# Fitting a helical minibinder to a DUF1905 domain

A protein surface that mixes exposed aromatic rings with polar loops poses two chemical problems at once. A binder must cover the rings with side chains of matching shape, and it must offer hydrogen bonds to the polar groups that it shields from water. The target here, a bacterial DUF1905 domain-containing protein, presented such a surface across its strands and adjoining loops.

Target sequence: MRYNLRGKVWIYPGEAAWRFVNVSKQAARDIKENFGDSRRGFGSIPVTVKVGKTIWNTSIFPDSRSGTYLLPLKKEVRVEEGILAGKQLRYALTIRT

Starting binder sequence: GEEEEEEKKRWKKLLKQVRKIGKRVAKYAEDEFDAIEIFIYLVNLLYEPKTPKERKKAAKKVRRILKILEKKLKKAEEEAEEEEEE

Backbone model:
Amino acid sequence: MRYNLRGKVWIYPGEAAWRFVNVSKQAARDIKENFGDSRRGFGSIPVTVKVGKTIWNTSIFPDSRSGTYLLPLKKEVRVEEGILAGKQLRYALTIRT
Amino acid sequence: GEEEEEEKKRWKKLLKQVRKIGKRVAKYAEDEFDAIEIFIYLVNLLYEPKTPKERKKAAKKVRRILKILEKKLKKAEEEAEEEEEE
């Protein structure tokens, strides 16, 4: 199942200042319904992400405040694809079962 | 009441500790995603509870995990300092 998504990049409060996008509410509901059994020990769900030409494996993490998932944006990918906090990001998300 | 106010202060202190420790964990983690995973897990433990009883249970678990992380980080920091002195 592949999700084509958009989201605003934001910085999580804290000294590490990690960057995330939230999966849309619609996609998050679908993922919870269809891939709940794919969760790992911390409630994360393994995914493959594509932004521009870059494809990488990561996990999405439940976000208790929004009821959606956080997609972390690692520094290597941000540098390669010019990803900036405050900007919209288009990405493709595929759940790894 | 006063008890709720004190619990809110304790909760804010725990959240601040979680936000602070994330940078130290990231510095010594072999994989950045391990640091992100444990950080988000701890944050979710603080936000998921809906009742005071659930919040007390979650806070106890967060404090236990923070103690474990602190011990591991102090050992890693001491080893890094010893290497610099040589």
């Amino acid at each position: 199942m592949r999700y084509n998504l958009r989201g605003k990049v934001w910085i999580y409060p804290g000294e590490a200042a990690w960057r995330f996008v939230n999966v849309s509410k619609q996609a998050a509901r679908d993922i919870k319904e269809n891939f709940g059994d794919s969760r790992r020990g911390f409630g994360s769900i393994p995914v493959t992400v594509k932004v521009g030409k870059t494809i990488w494996n990561t996990s999405i993490f439940p976000d208790s405040r929004s009821g959606t998932y956080l997609l972390p944006l690692k520094k290597e990918v941000r540098v390669e694809e010019g990803i900036l906090a405050g900007k919209q990001l288009r990405y493709a998300l595929t759940i790894r079962t | 009441g006063e008890e709720e106010e004190e619990e809110k202060k304790r909760w804010k202190k725990l959240l601040k500790q979680v936000r602070k420790i994330g940078k130290r964990v990231a510095k010594y983690a072999e994989d950045e995603f391990d640091a992100i995973e444990i950080f988000i897990y701890l944050v979710n433990l603080l936000y998921e509870p809906k009742t005071p009883k659930e919040r007390k249970k979650a806070a106890k678990k967060v404090r236990r995990i923070l103690k474990i992380l602190e011990k591991k980080l102090k050992k890693a920091e001491e080893e890094a300092e010893e290497e610099e002195e040589e």

All structures and changes in binding were estimated by computer, and none was measured at the bench.

The binder's second helix lay across target residues W18, F20, F42, F61 and L70, while its first helix ran beside the target loop from Y12 to A16. Each variant was built from the best design so far and compared with it. Swaps always refer to the binder.

## The edges of the aromatic surface

G22->A, in the first helix, was predicted to leave binding about the same. Glycine had only grazed target A16 and W18, whereas alanine's methyl group rested against W18. Binder R19 and K20, however, lost contacts with target G14 and E15, which may have offset that gain. The starting design was retained.

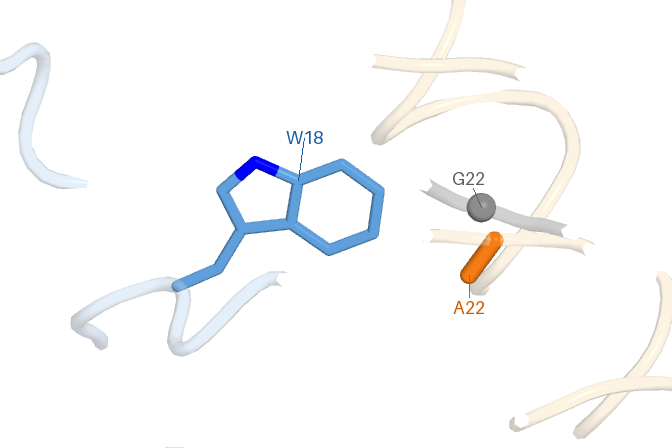
G22->A beside target W18, with the old side chain in gray, the new one in orange and target residues in blue. Each close-up shows one of several predicted models, with close polar atoms joined by dashes; the text follows the consensus of the predictions, so the two can differ.

With F33->L/Y41->H, both in the second helix, predicted affinity increased greatly. Phenylalanine had lain against target T58, P72 and K74; leucine kept T58 and reached F61 instead. Histidine met target F42, as tyrosine had, and binder V25 and A26 gained contact with target W18. The smaller side chains may have let the helices settle more closely, though neither swap could be credited alone. This became the best design so far.

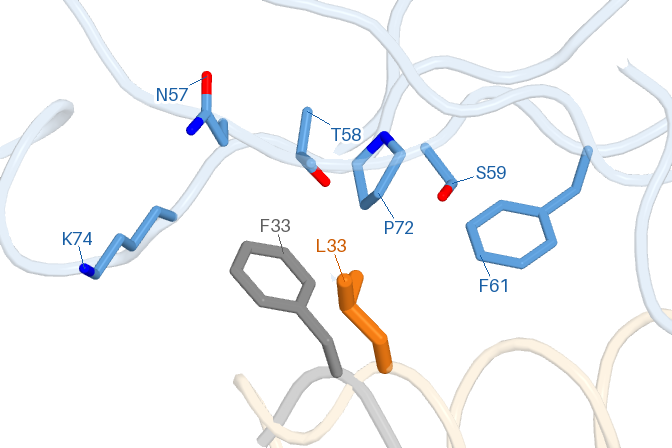
F33->L among target T58, F61, P72 and K74.

## The second helix and the flanking loops

F39->V/N44->L ranked far worse, and the model could no longer place the binder with confidence. Binder F39 had covered target Y12, P13 and W18. Binder N44 had hydrogen-bonded to the backbone of target P62 and S64 and to the S64 side chain, which leucine's hydrocarbon side chain cannot do. Either change might have been responsible, and the pair was discarded.

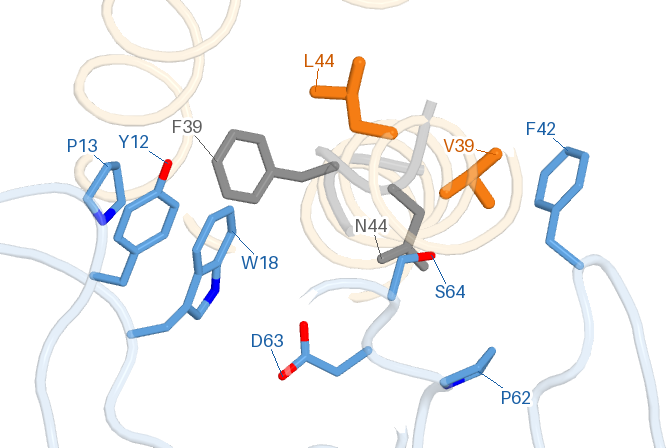
N44->L/F39->V, laid onto the earlier design's pose, with target Y12, W18, P62 and S64.

H41->L/Y47->E was much less likely to bind, by the model, and was dropped. It had no reliable bound arrangement. The swaps removed two rings, one from against target F42 and one from against target R65. Glutamate might in principle pair with arginine, but any such attraction did not rescue this combination.

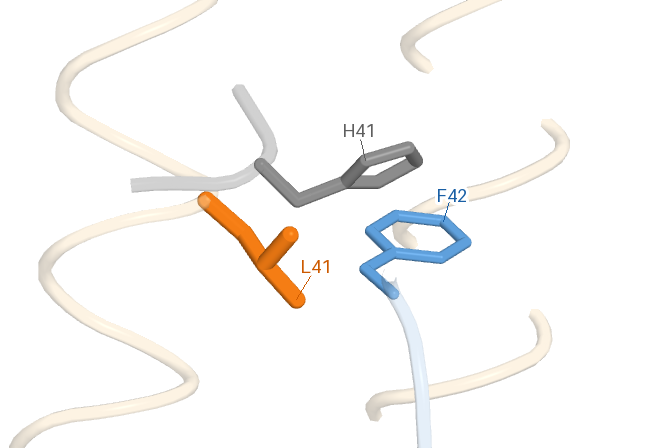
H41->L next to target F42.

For E7->V/H41->Y, predicted affinity decreased, so neither swap was kept. Position 7, in the first helix, had no lasting contact with the target in either form. The restored tyrosine still touched target F42, while contacts with target K74 and K75 shifted from binder D31 to E30. Position 41 was the likelier cause, although an indirect effect of valine remained possible.

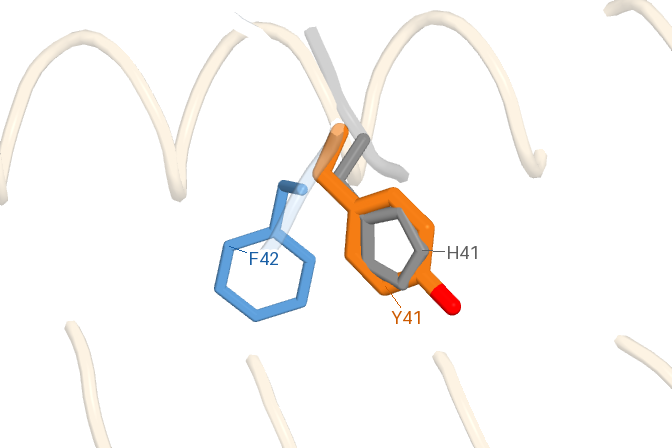
H41->Y alongside target F42.

E48->D, farther along the second helix, was predicted to diminish binding and was set aside. Glutamate had rested against target S64. Aspartate, one methylene shorter, hydrogen-bonded to that serine, but binder D31 lost its bond to the target K75 backbone and binder I36 left target P72. The shorter reach may have tugged the helix out of position.

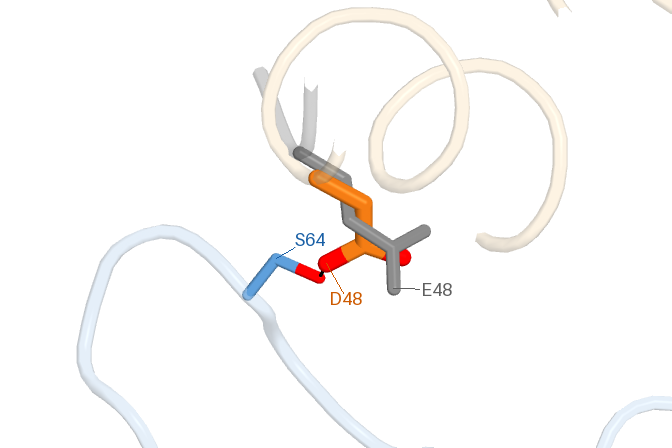
E48->D near target S64.

H41->I was predicted to be very harmful and was rejected. With isoleucine replacing the histidine that faced target F42, no dependable complex emerged. Both aliphatic residues tried here had now accompanied this result, suggesting that F42 suited a flat ring better than a branched chain.

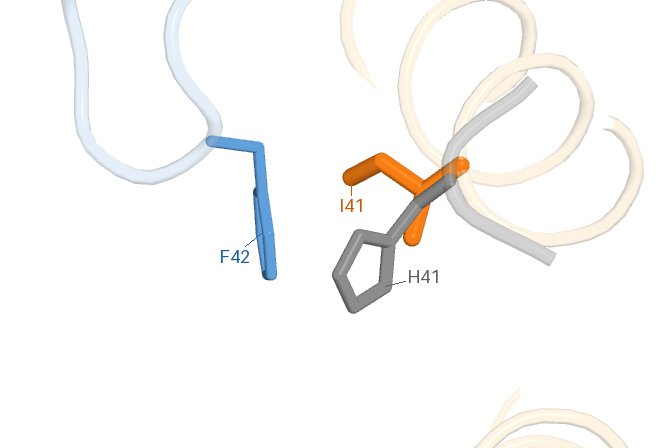
H41->I and target F42.

F39->W/H41->Y also ranked far worse and was not adopted. Tryptophan retained target Y12 and W18 but lost P13, and tyrosine stayed against target F42. Binder V25 and E30 lost their contacts with target W18. Two larger rings may have crowded the interface, although their separate costs were unknown.

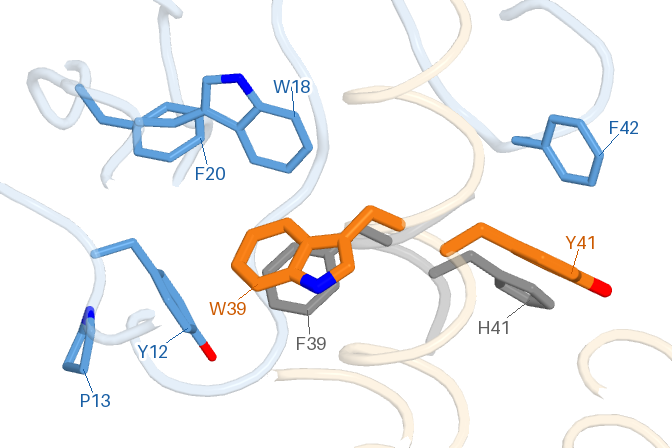
F39->W/H41->Y with target Y12, W18 and F42.

L33->I was predicted to be harmless but no improvement, so leucine stayed. Isoleucine kept the contact with target T58 and gave up F61. That this made so little difference suggested that position 33 tolerated either branching pattern.

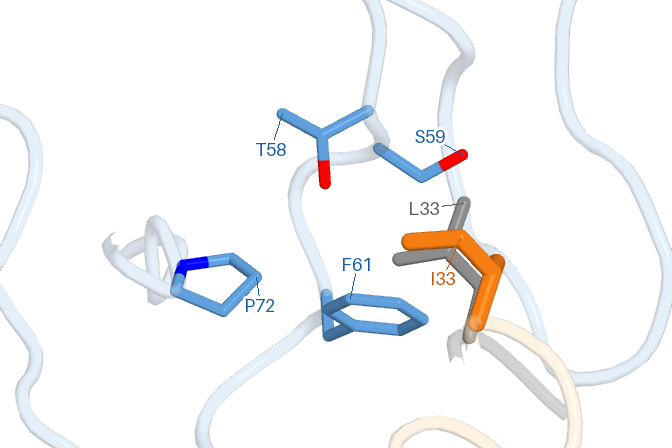
L33->I near target T58 and F61.

Predicted affinity decreased sharply with N44->I, which was discarded. The model found no convincing way to dock this variant. Isoleucine is close to asparagine in size but lacks the amide that bonded to target P62 and S64. Because this swap stood alone, it gave good reason to think those hydrogen bonds anchored the helix.

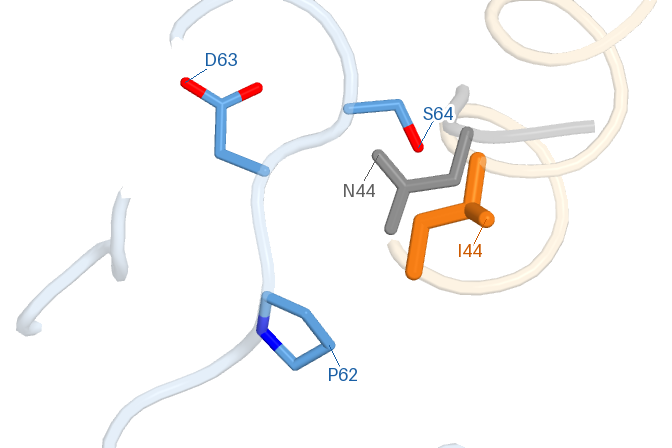
N44->I, laid onto the earlier design's pose, beside target P62, D63 and S64.

## The connecting loop and the central contacts

E30->A/I38->V ranked about level with the best design so far and was not carried forward. In the loop between the binder's helices, alanine lost glutamate's salt bridge to target R78 but kept the backbone hydrogen bond to target W18. Valine gave up the faint contact that I38 had made with target F42. Neither original side chain appeared essential.

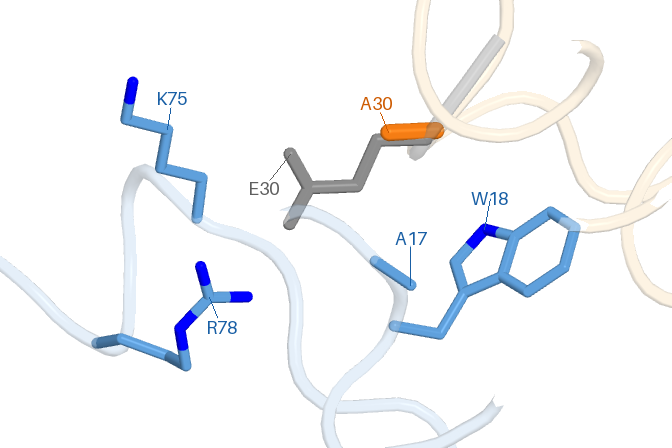
E30->A with target W18 and R78.

E30->D/Y47->W was less likely to bind, by the model, and was left behind. Aspartate exchanged the bonds to target W18 and R78 for contacts with K74 and K75, taking over a backbone hydrogen bond from binder D31. Tryptophan kept target R65 and added Y12. Since alanine at position 30 had lost R78 without apparent cost, the rearranged loop or the larger ring seemed a likelier explanation.

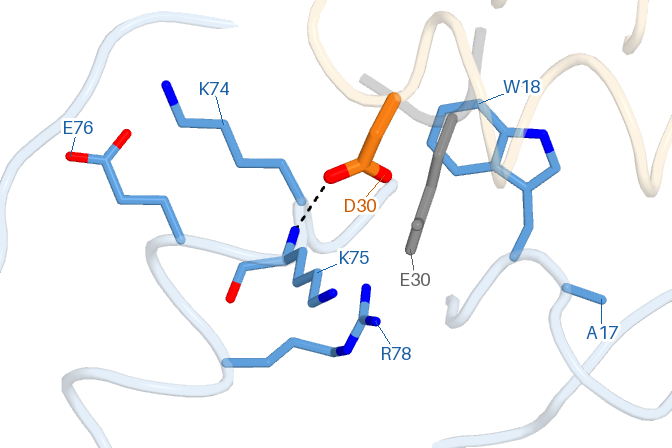
E30->D among target W18, K74, K75 and R78.

F39->K was predicted to be harmful and was not kept. Lysine still touched target Y12, hydrogen-bonded to the P13 backbone and formed a salt bridge with E15. Yet it left target W18, as did binder V25 and A26. The new polar bonds apparently could not repay the loss of nonpolar cover on that tryptophan.

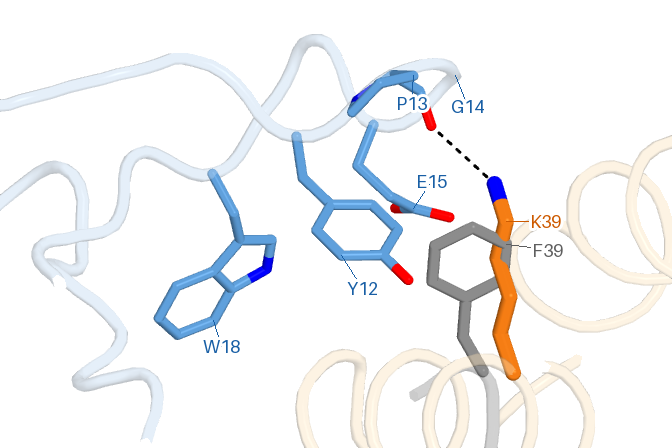
F39->K with target Y12, P13, E15 and W18.

I40->V/N44->W ranked much worse and was dropped, its placement on the target being uncertain. Valine shortened a side chain that had reached target F20, F61 and L70, while tryptophan put a bulky ring where asparagine had bonded to target P62 and S64. The result matched the other replacements of N44, so it said little about valine.

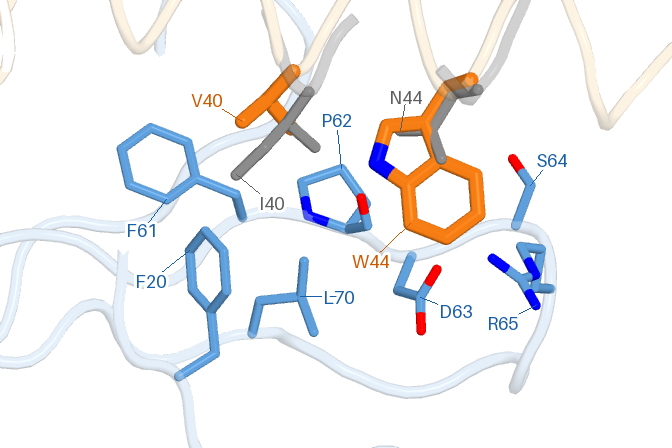
N44->W/I40->V, laid onto the earlier design's pose, with target F20, F61, P62, S64 and L70.

F39->V on its own was predicted to boost binding, and it became part of the best design so far. Valine gave up target Y12 and P13 but held on to W18. Binder I36 gained target F20, although binder I40 lost F61. A compact nonpolar group may have covered W18 while allowing the helix to seat better. This also pointed to N44->L as the damaging half of the earlier pair.

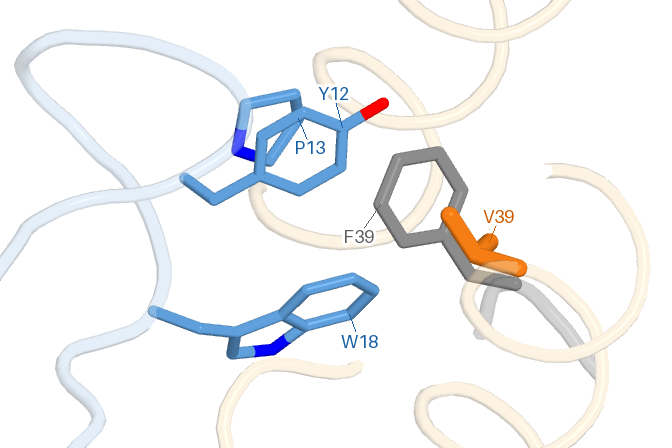
F39->V beside target Y12, P13 and W18.

Predicted affinity increased again with E37->D/I40->L, and both swaps were kept. Aspartate lost glutamate's hydrogen bond to target S44 but preserved the one to the F42 backbone, along with packing against F42 and F61. Leucine touched target F61 as well as F20 and L70, and the first helix shifted toward target E15. Fuller coverage of the hydrophobic patch was a plausible explanation, though neither swap was tested separately.

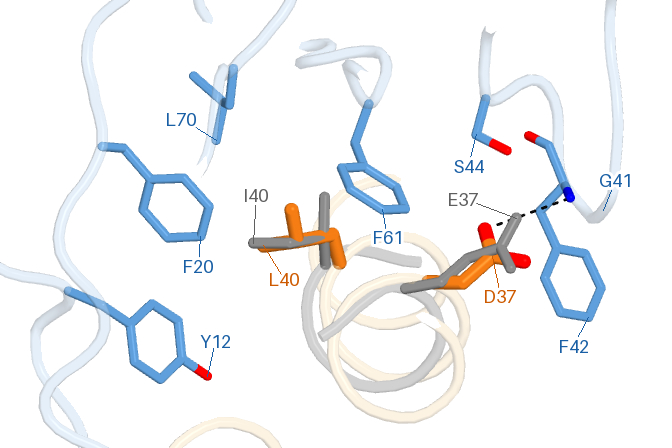
E37->D/I40->L with target F20, F42, S44, F61 and L70.

## The first helix and the polar rim

G22->A/V43->R was predicted to be helpful and became the best design so far. Alanine again rested on target W18. Binder V43 had lacked a consistent partner, whereas the long arginine formed a salt bridge with target D63, despite approaching the similarly charged target R65. Binder A35 and V39 also gained target W18 and Y12, respectively. Alanine's earlier neutrality suggested a role for arginine, but that comparison came from a different background.

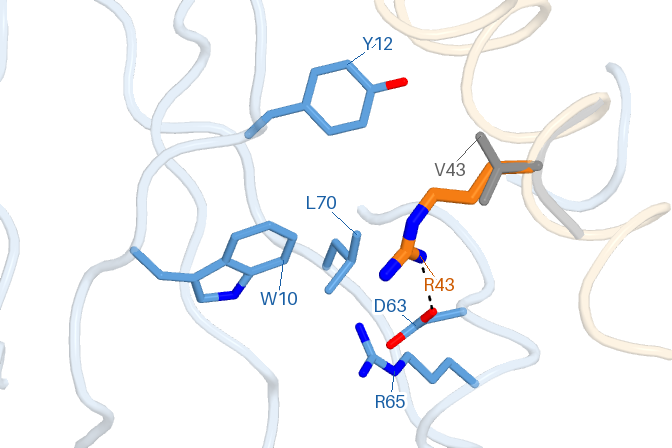
V43->R near target D63 and R65.

R19->K/E48->D was predicted to diminish binding greatly and was rejected. Arginine, in the first helix, had lain against target Y12 and P13. Lysine kept the charge but neither contact, perhaps because it lacks the flat guanidinium group. Aspartate kept a hydrogen bond to target S64 but lost the packing there. Since E48->D had already ranked worse alone, lysine could not be given all the blame.

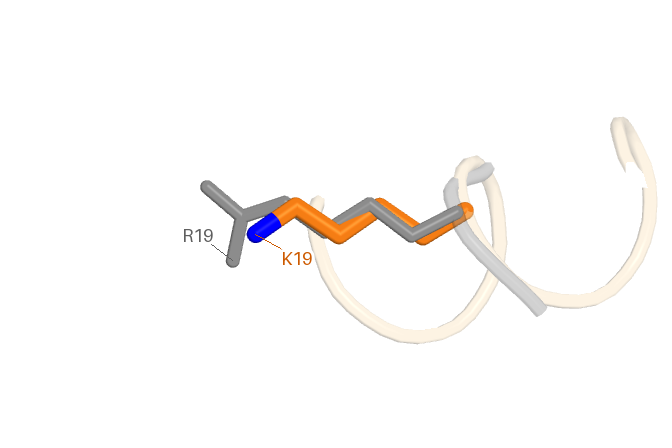
R19->K, with the old binder laid onto the new pose and no target residue close enough to be drawn.

A22->L/E48->R ranked far worse and was discarded. Leucine lost alanine's contact with target W18, and arginine hydrogen-bonded to target S64 without glutamate's packing. Binder R19 and K23 also lost contacts with target Y12, P13 and E15. Leucine may have been too large and displaced the first helix, although the charge reversal could have contributed.

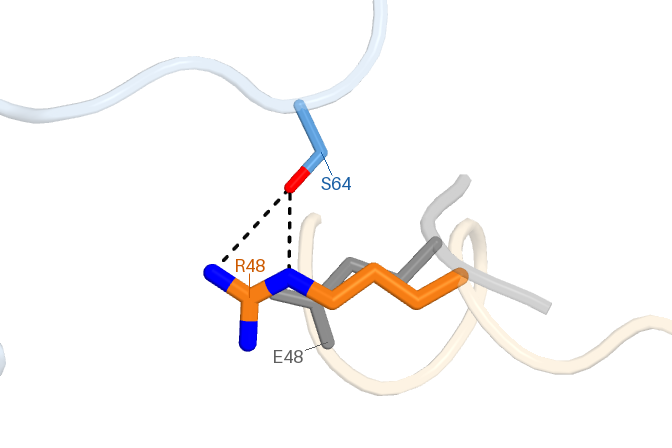
E48->R beside target S64.

## What this target wants from a binder

The best design overall carried G22->A/F33->L/E37->D/V39 in place of F39/I40->L/Y41->H/V43->R. It ranked far better than the start, and its interface was predicted with confidence.

Final binder sequence: GEEEEEEKKRWKKLLKQVRKIAKRVAKYAEDELDAIDIVLHLRNLLYEPKTPKERKKAAKKVRRILKILEKKLKKAEEEAEEEEEE

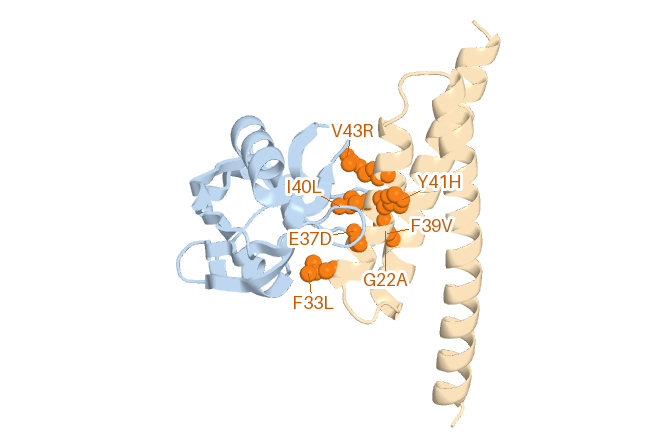
The final complex, with the target in pale blue, the binder in pale orange and side chains that differ from the start as orange spheres.

The predictions favored a core of moderately sized nonpolar side chains. Binder L33, I36 and L40 covered the patch around target F61, while small residues at 22 and 39 fitted against target W18. Target F42 was best met by histidine at 41, with D37 bonding to its backbone.

Around that core, they favored asparagine at 44 for the backbone of target P62 and S64, and glutamate at 48 for S64. The best design also placed R43 against target D63, Y47 against R65, and R19 against Y12 and P13, although these were never varied singly.

The predictions argued most strongly against hydrophobic replacements for N44 and aliphatic residues at 41. They also disfavored lysine at 39, aspartate at 48 and, less certainly, bulky residues at 22 and 39. A new salt bridge or hydrogen bond was no assurance of higher predicted affinity when packing elsewhere was lost.